A nanobody against acyl carrier protein, replacement by replacement

The starting design is a 115-residue nanobody that sets all three of its CDR loops against a largely acidic face of an acyl carrier protein from the Terrabacteria group.

Target: MVFEKVKEIIAEELGIELDEIKMESDLTDDLGADSLDAIELIMEVESQFDVEIADSEATKIKAVSDIVEYLIAQGK

Starting nanobody: QLQLVESGGGLVQAGGSMRLSCAASRNVDLPRRGWHRQAPGKQRELVAKIVGDRETYADSVKGRFTISRDNTKNTVYLQMNSLKVEDTAVYYCAAVVYEDDRYYWGQGTQVTVSS

Predicted complex (target, then binder):
Amino acid sequence: MVFEKVKEIIAEELGIELDEIKMESDLTDDLGADSLDAIELIMEVESQFDVEIADSEATKIKAVSDIVEYLIAQGK
Amino acid sequence: QLQLVESGGGLVQAGGSMRLSCAASRNVDLPRRGWHRQAPGKQRELVAKIVGDRETYADSVKGRFTISRDNTKNTVYLQMNSLKVEDTAVYYCAAVVYEDDRYYWGQGTQVTVSS
């Protein structure tokens, strides 16, 4: 499942527990990501899912669900 | 199978208001619900979504549209205020079933905003 893979990436990149991560979690407000964390997270998602996330799409990513739904829409 | 049924569309004058409804055909908890729209010659775009209690809106509709849900009826709503001609589109409700990695779509309802 895309969600399970995304949770593992977030947990590793941010150094937080898997059970802290919910679909509705805001990356910044709920999970404590700063701007560098967000960039590195997006890069790791691109690498593990073999996708390229355009800057215009990356600016729309605020919550965990935004990442998951983007990947589902890309067929991943 | 999950079916989503939109209602409430139609013709409205610019500056007016309209409320869309989307009922799910089975009694399941669908944590992600949303509204998308497609104008003639354009790609389908997200208008609003709700995941848990988190609401997300396209920039073009912020402050004018409000998504809400009634958990007892498996129904979500889109309240559209201060409508503009450029809001004219077919509006689709959607659900994401994360266990399936899948979008489910309604058939769409036409909203036409006249000047």
């Amino acid at each position: 499942m895309v969600f399970e893979k995304v949770k593992e990436i977030i947990a590793e990149e941010l150094g937080i527990e898997l059970d802290e991560i919910k679909m509705e979690s805001d990356l910044t407000d709920d999970l404590g990501a700063d701007s560098l964390d967000a960039i590195e997270l997006i890069m790791e998602v691109e690498s593990q899912f073999d996708v390229e996330i355009a800057d215009s799409e990356a600016t729309k990513i605020k919550a965990v669900s935004d990442i998951v739904e983007y990947l589902i829409a890309q067929g991943k | 199978q999950l079916q989503l049924v939109e209602s409430g569309g139609g013709l409205v004058q610019a500056g007016g208001s309209m409320r869309l409804s989307c009922a799910a055909s089975r009694n399941v908890d669908l944590p992600r619900r949303g509204w998308h729209r497609q104008a003639p010659g354009k790609q389908r775009e997200l208008v609003a979504k709700i995941v848990g209690d988190r609401e997300t809106y396209a920039d073009s509709v912020k402050g004018r549209f409000t998504i809400s849900r009634d958990n007892t009826k498996n129904t979500v709503y889109l309240q559209m205020n201060s409508l503009k001609v450029e809001d004219t589109a077919v509006y689709y409700c959607a659900a994401v079933v994360y266990e399936d990695d899948r979008y489910y779509w309604g058939q769409g309802t036409q909203v036409t905003v006249s000047s």

All structures and effects on binding described here are computed predictions, not laboratory measurements. Residues are numbered sequentially along each chain, not by an antibody scheme.

Much of the interface gathers around Glu69, on a target helix. The binder's Arg32 in CDR1 and Lys49 in CDR2 form salt bridges with it, while in CDR3 Val96 rests against it and Tyr98 makes a hydrogen bond to it. Lys49 also pairs with target Asp66, and Tyr98 lies against target Met23 and Val68.

Elsewhere in CDR2, Val51 touches target Met23, Glu24 and Ser65, and Arg54 runs along target Glu24 and Ala63 and pairs with Asp26. In CDR3, Tyr103 covers target Ile72 and Ala73, while Asp101 meets target Met1, Val2 and Ile72 and hydrogen bonds to the Val2 backbone.

The first step combines R32K and Y103T, and the variant ranks worse. The model no longer settles on a binding position. Lysine keeps the charge that paired with target Glu69 but has less reach, and threonine lacks the ring that covered target Ile72 and Ala73. Either replacement could be responsible.

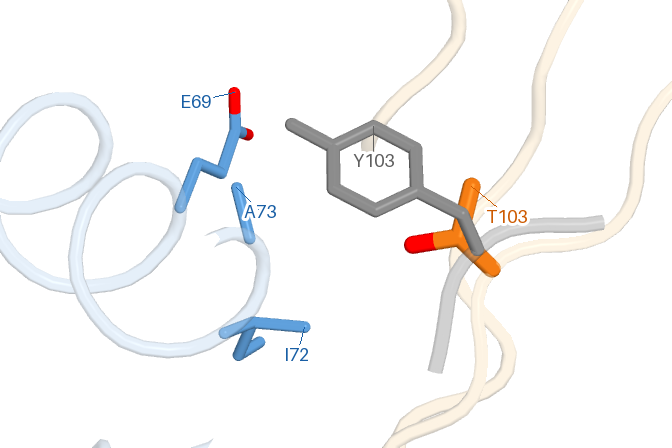
Y103T laid onto the earlier design's pose, with the old side chain in gray, the new one in orange, and target Glu69, Ile72 and Ala73 in blue. Dashes in these pictures mark polar contacts in a single prediction; a bond that most other predictions lack is treated as absent in the text.

With D101W, predicted binding is reduced. The aspartate sat against the target's first two residues with a hydrogen bond to the backbone, and the tryptophan variant cannot be placed reliably. A bulky indole may be a poor substitute for a small hydrogen bond acceptor.

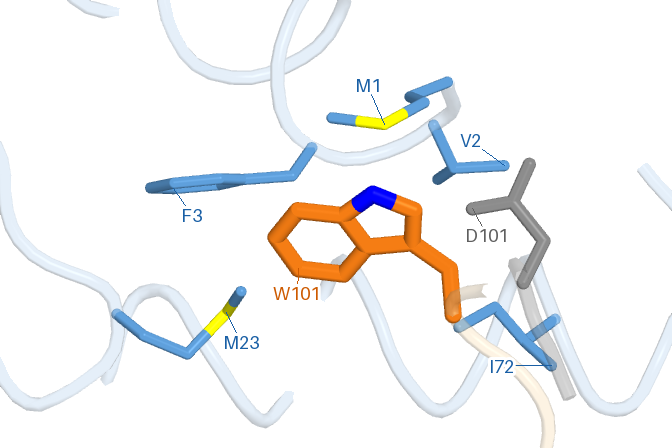
D101W laid onto the earlier pose, with target Met1, Val2, Phe3, Met23 and Ile72.

D101V is also expected to hurt, and the docking is again uncertain. Valine is close to aspartate in size, so bulk alone seems an insufficient explanation. Its side chain cannot hydrogen bond to the backbone of target Val2, which may matter more.

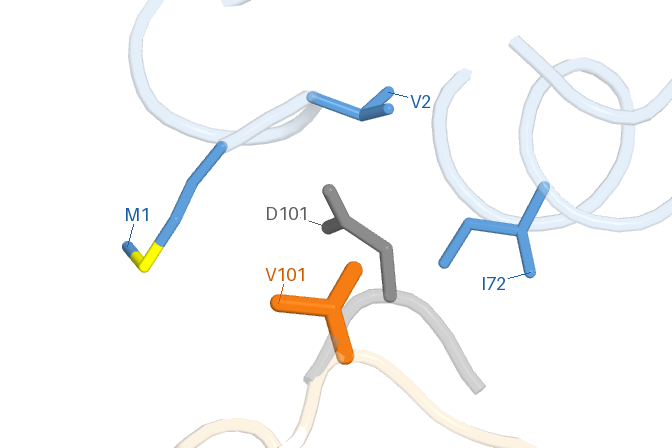
D101V laid onto the earlier pose, beside target Met1, Val2 and Ile72.

With R32G, the modelled interface improves. The salt bridge from Arg32 to target Glu69 disappears and glycine makes no lasting contact, but binder Tyr98 now lies against Glu69 as well as hydrogen bonding to it. Perhaps the arginine crowded a glutamate that already had a partner in binder Lys49. This variant becomes the parent sequence.

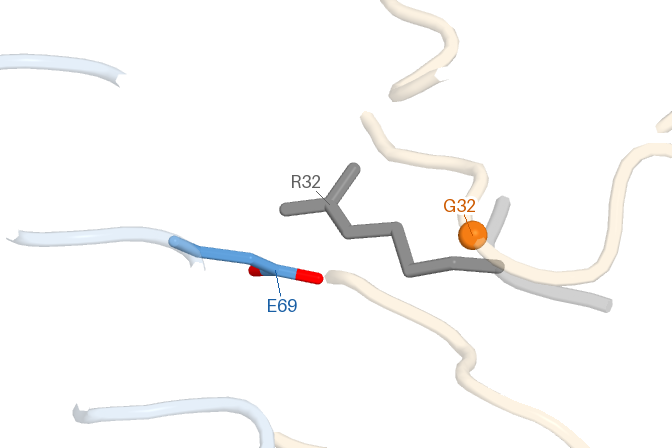
R32G beside target Glu69.

V51G and R54N together rank far worse than this parent, with no dependable placement. Glycine removes the side chain that touched target Met23 and Ser65, and asparagine has no charge to pair with target Asp26. Both losses are plausible causes, and this step cannot separate them.

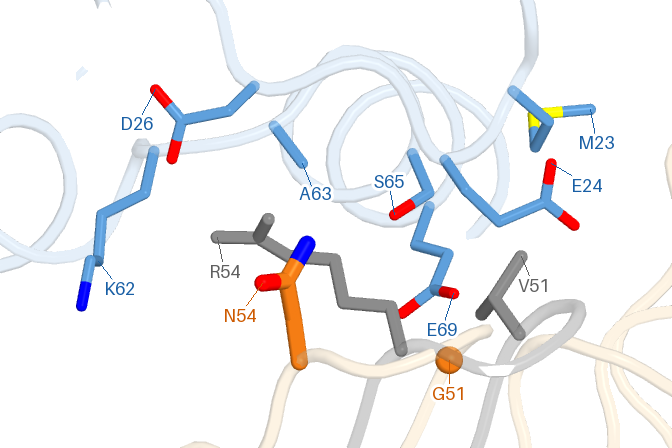
V51G and R54N among target residues including Met23, Glu24, Asp26 and Ser65.

The next step pairs R33V with Y98F, and predicted binding is greatly reduced. The complex is left poorly defined. Phenylalanine keeps the ring but lacks the hydroxyl that presumably bonded to target Glu69. Binder Arg33 had no regular contact with the target, yet it could support the nanobody's loops, so the hydroxyl cannot take all the blame.

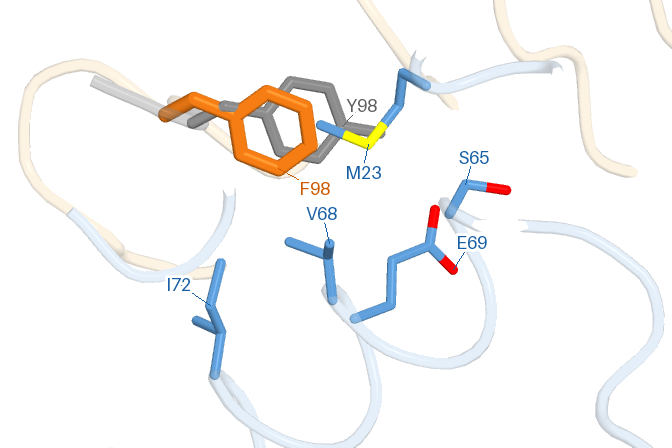
Y98F with target Met23, Ser65, Val68, Glu69 and Ile72.

Carrying V51F and E99F, the nanobody is much less likely to bind, by the model, and finds no clear seat. A phenyl ring may be too large where valine met target Met23 and Ser65. Binder Glu99 only grazed target Met1, but its replacement could contribute too.

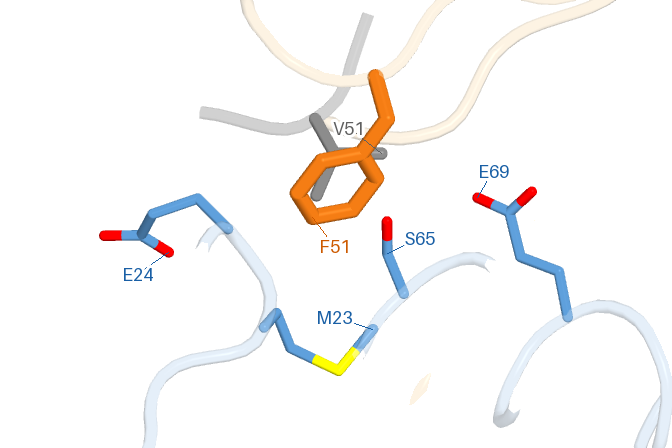
V51F with target Met23, Glu24, Ser65 and Glu69.

R54I ranks far worse. Arginine lay along target Glu24 and Ala63 and formed a salt bridge with Asp26, whereas the isoleucine variant has no reliable orientation. A short, branched hydrocarbon seems ill suited to this acidic loop.

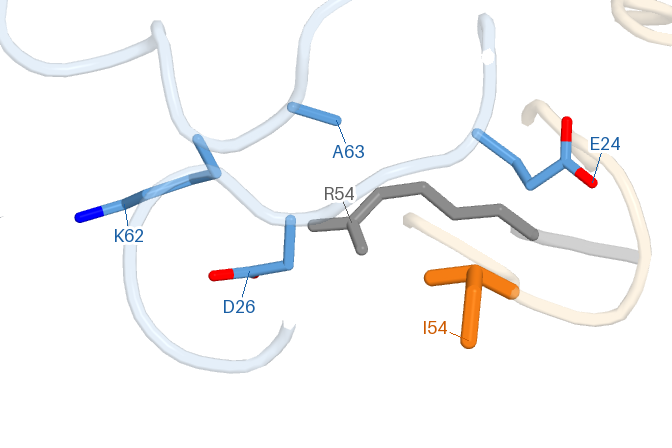
R54I with target Glu24, Asp26, Lys62 and Ala63.

D100E ranks far better and joins R32G in the parent sequence. Neither aspartate nor glutamate at this CDR3 position keeps any contact with the target, so the contacts do not explain the gain. An effect on loop shape is one possibility.

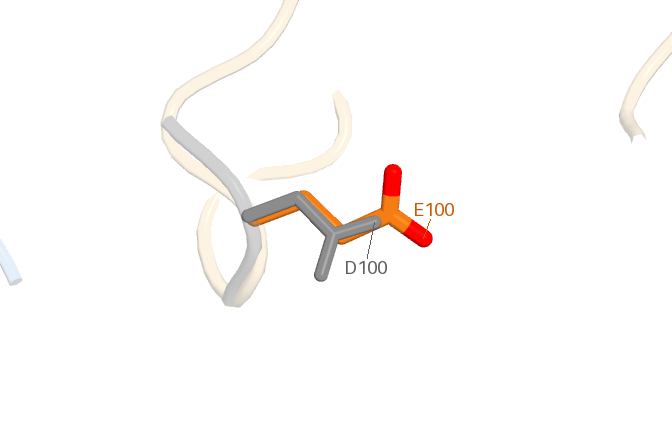
D100E, with no target residue close enough to be drawn.

With D101L, the modelled interface deteriorates sharply and the placement becomes unreliable. Leucine might look a natural match for target Met1, Val2 and Ile72, but hydrophobic contact apparently cannot stand in for the aspartate and its hydrogen bond.

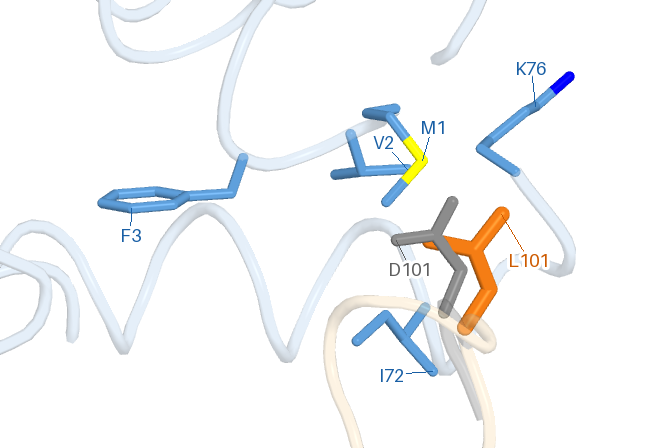
D101L with target Met1, Val2, Phe3, Ile72 and Lys76.

V51I is expected to hurt. Isoleucine touches target Met23 and Ser65 just as valine does, so the contacts offer no clear cause. The extra carbon gains no new partner and may make the fit too tight.

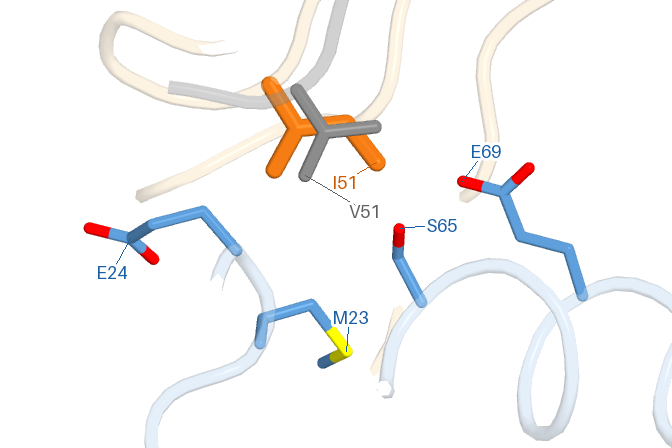
V51I beside target Met23, Glu24, Ser65 and Glu69.

Combining Y98S with D101L greatly reduces predicted binding and leaves no convincing complex. Serine gives up the ring that lay on target Met23, Val68 and Glu69, and leucine removes the aspartate beside target Val2. Since D101L alone already ranks far worse, this says little about serine's own cost.

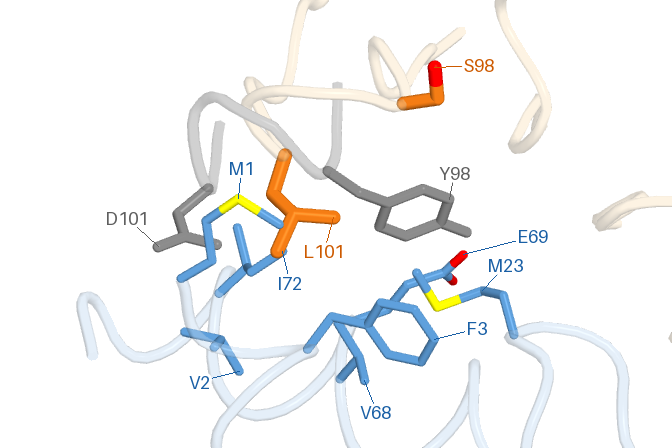
Y98S and D101L laid onto the earlier pose, near target residues including Val2, Met23, Val68 and Glu69.

Combining G52A with Y103R improves predicted binding. Alanine reaches target Glu24, where glycine had no lasting contact. Arginine trades the tyrosine's contacts with target Ile72 and Ala73 for a salt bridge to Glu69, and binder Asp101 also lets go of Ile72. A small added contact and a complementary charge could each help, though their shares are unknown. Both replacements enter the parent sequence.

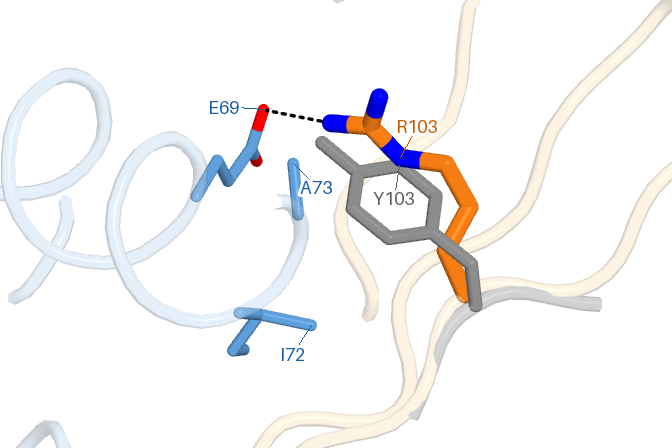
Y103R with target Glu69, Ile72 and Ala73.

On this background, D101I ranks far worse, and the model cannot position the nanobody with confidence. The parent's aspartate still touches target Met1 and Val2 and keeps its backbone hydrogen bond, which an isoleucine side chain could not supply.

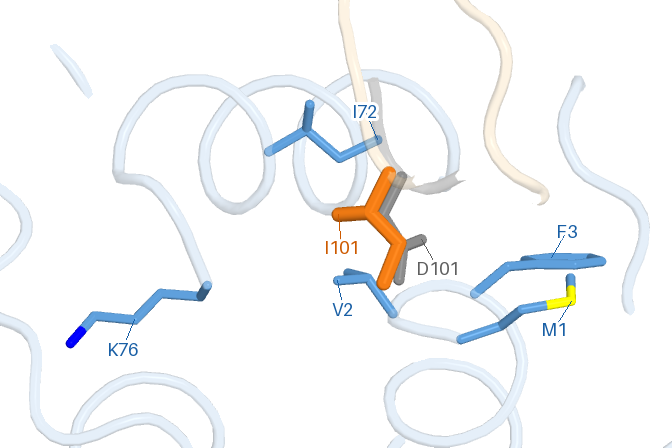
D101I laid onto the earlier pose, with target Met1, Val2, Phe3, Ile72 and Lys76.

D101E makes the design much less likely to bind, by the model, again without a settled arrangement. Glutamate keeps the charge but carries it one carbon farther out. Taken with the other replacements here, this suggests that the contact at target Val2 needs both the chemistry and the short reach of aspartate.

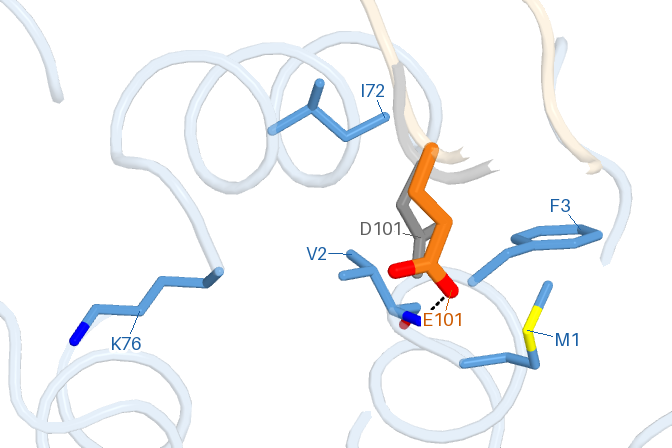
D101E near target Met1, Val2, Phe3, Ile72 and Lys76.

With R54K, the modelled interface deteriorates markedly. Lysine still touches target Glu24, but leaves Asp26 and Ala63 and pairs with Asp30 instead. Binder Lys49 gains a hydrogen bond to target Ser65, while binder Arg103 loses its salt bridge to Glu69. Positive charge alone appears insufficient, and arginine's longer side chain and broad guanidinium group may hold the interface in register.

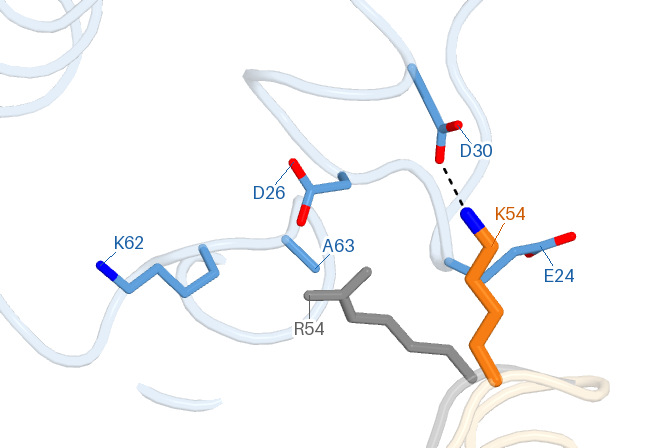
R54K with target Glu24, Asp26, Asp30, Lys62 and Ala63.

K49W is expected to hurt badly. Lysine bridged target Asp66 and Glu69, and with tryptophan no trustworthy docking emerges. A large neutral ring probably fits poorly between two carboxylates and cannot balance their charge.

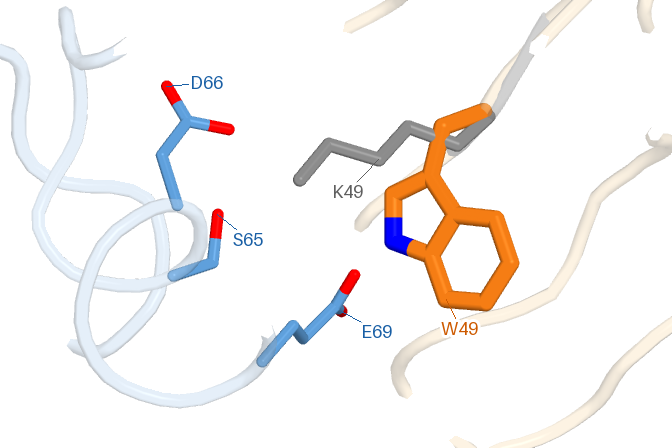
K49W laid onto the earlier pose, beside target Ser65, Asp66 and Glu69.

E99N ranks far worse. Asparagine only brushes target Met1, as glutamate did, so the contacts leave this loss unexplained. The glutamate might matter through its charge or through the conformation of CDR3.

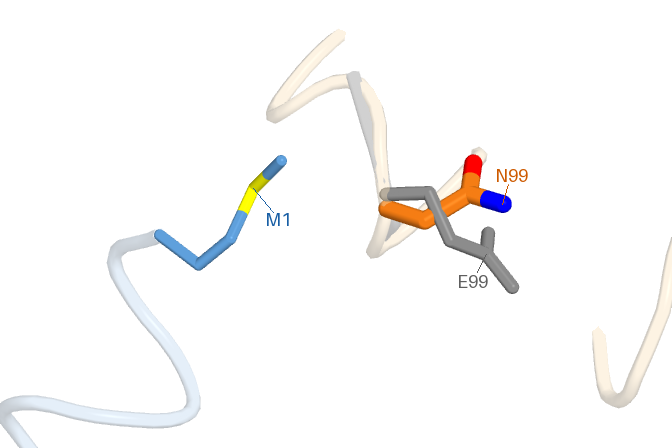
E99N near target Met1.

After A52F, predicted binding is strongly reduced. Phenylalanine keeps alanine's contact with target Glu24 and adds Met23, but neighboring binder Val51 loses its hold on Met23, Glu24 and Ser65. The ring seems to lift the valine off the surface, costing more than it adds.

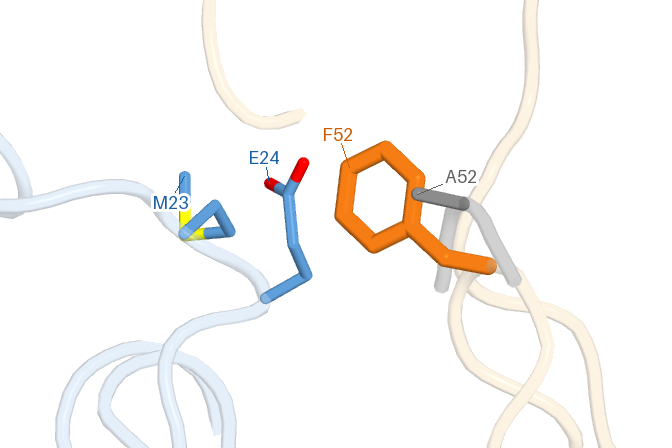
A52F against target Met23 and Glu24.

The best design overall carries R32G, G52A, D100E and Y103R. It ranks far better than the start, and its interface is predicted with confidence.

Final nanobody: QLQLVESGGGLVQAGGSMRLSCAASRNVDLPGRGWHRQAPGKQRELVAKIVADRETYADSVKGRFTISRDNTKNTVYLQMNSLKVEDTAVYYCAAVVYEEDRRYWGQGTQVTVSS

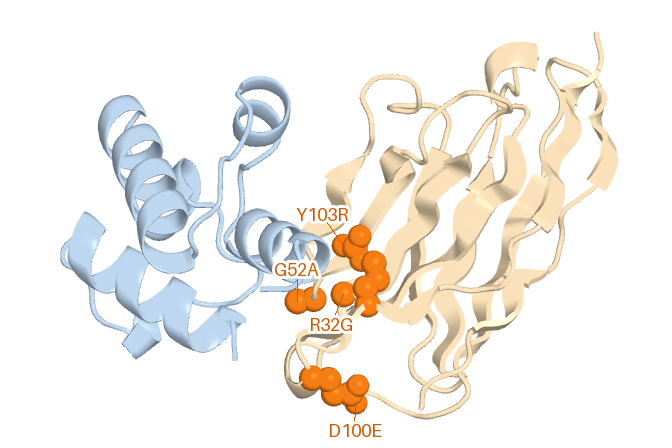
The whole final complex, with the target in pale blue, the binder in pale orange and the side chains that differ from the start as orange spheres.

Against this target, the predictions favor well-placed positive charges on the binder: Lys49 between target Asp66 and Glu69, and arginine specifically at position 54, facing target Asp26. Binder Arg103 adds another bridge to Glu69, although its benefit is seen only together with Ala52. Not every salt bridge is favored, since glycine ranks above arginine at binder position 32.

Around target Met23, Glu24 and Ser65, the model prefers compact side chains, the binder's Val51 and Ala52. Binder Tyr98 spans target Met23, Val68 and Glu69, with binder Val96 also resting on Glu69, though neither is tested alone. At the target's N-terminus, binder Asp101 outranks every alternative tried. Glutamates are preferred at binder positions 99 and 100 despite little or no direct contact.

The predictions argue against added bulk at binder positions 51 and 52, and against hydrophobic residues in place of Lys49, Arg54 or Asp101. They also caution against treating like charges as interchangeable: lysine at 54 and glutamate at 101 both keep the charge, yet both greatly reduce predicted binding.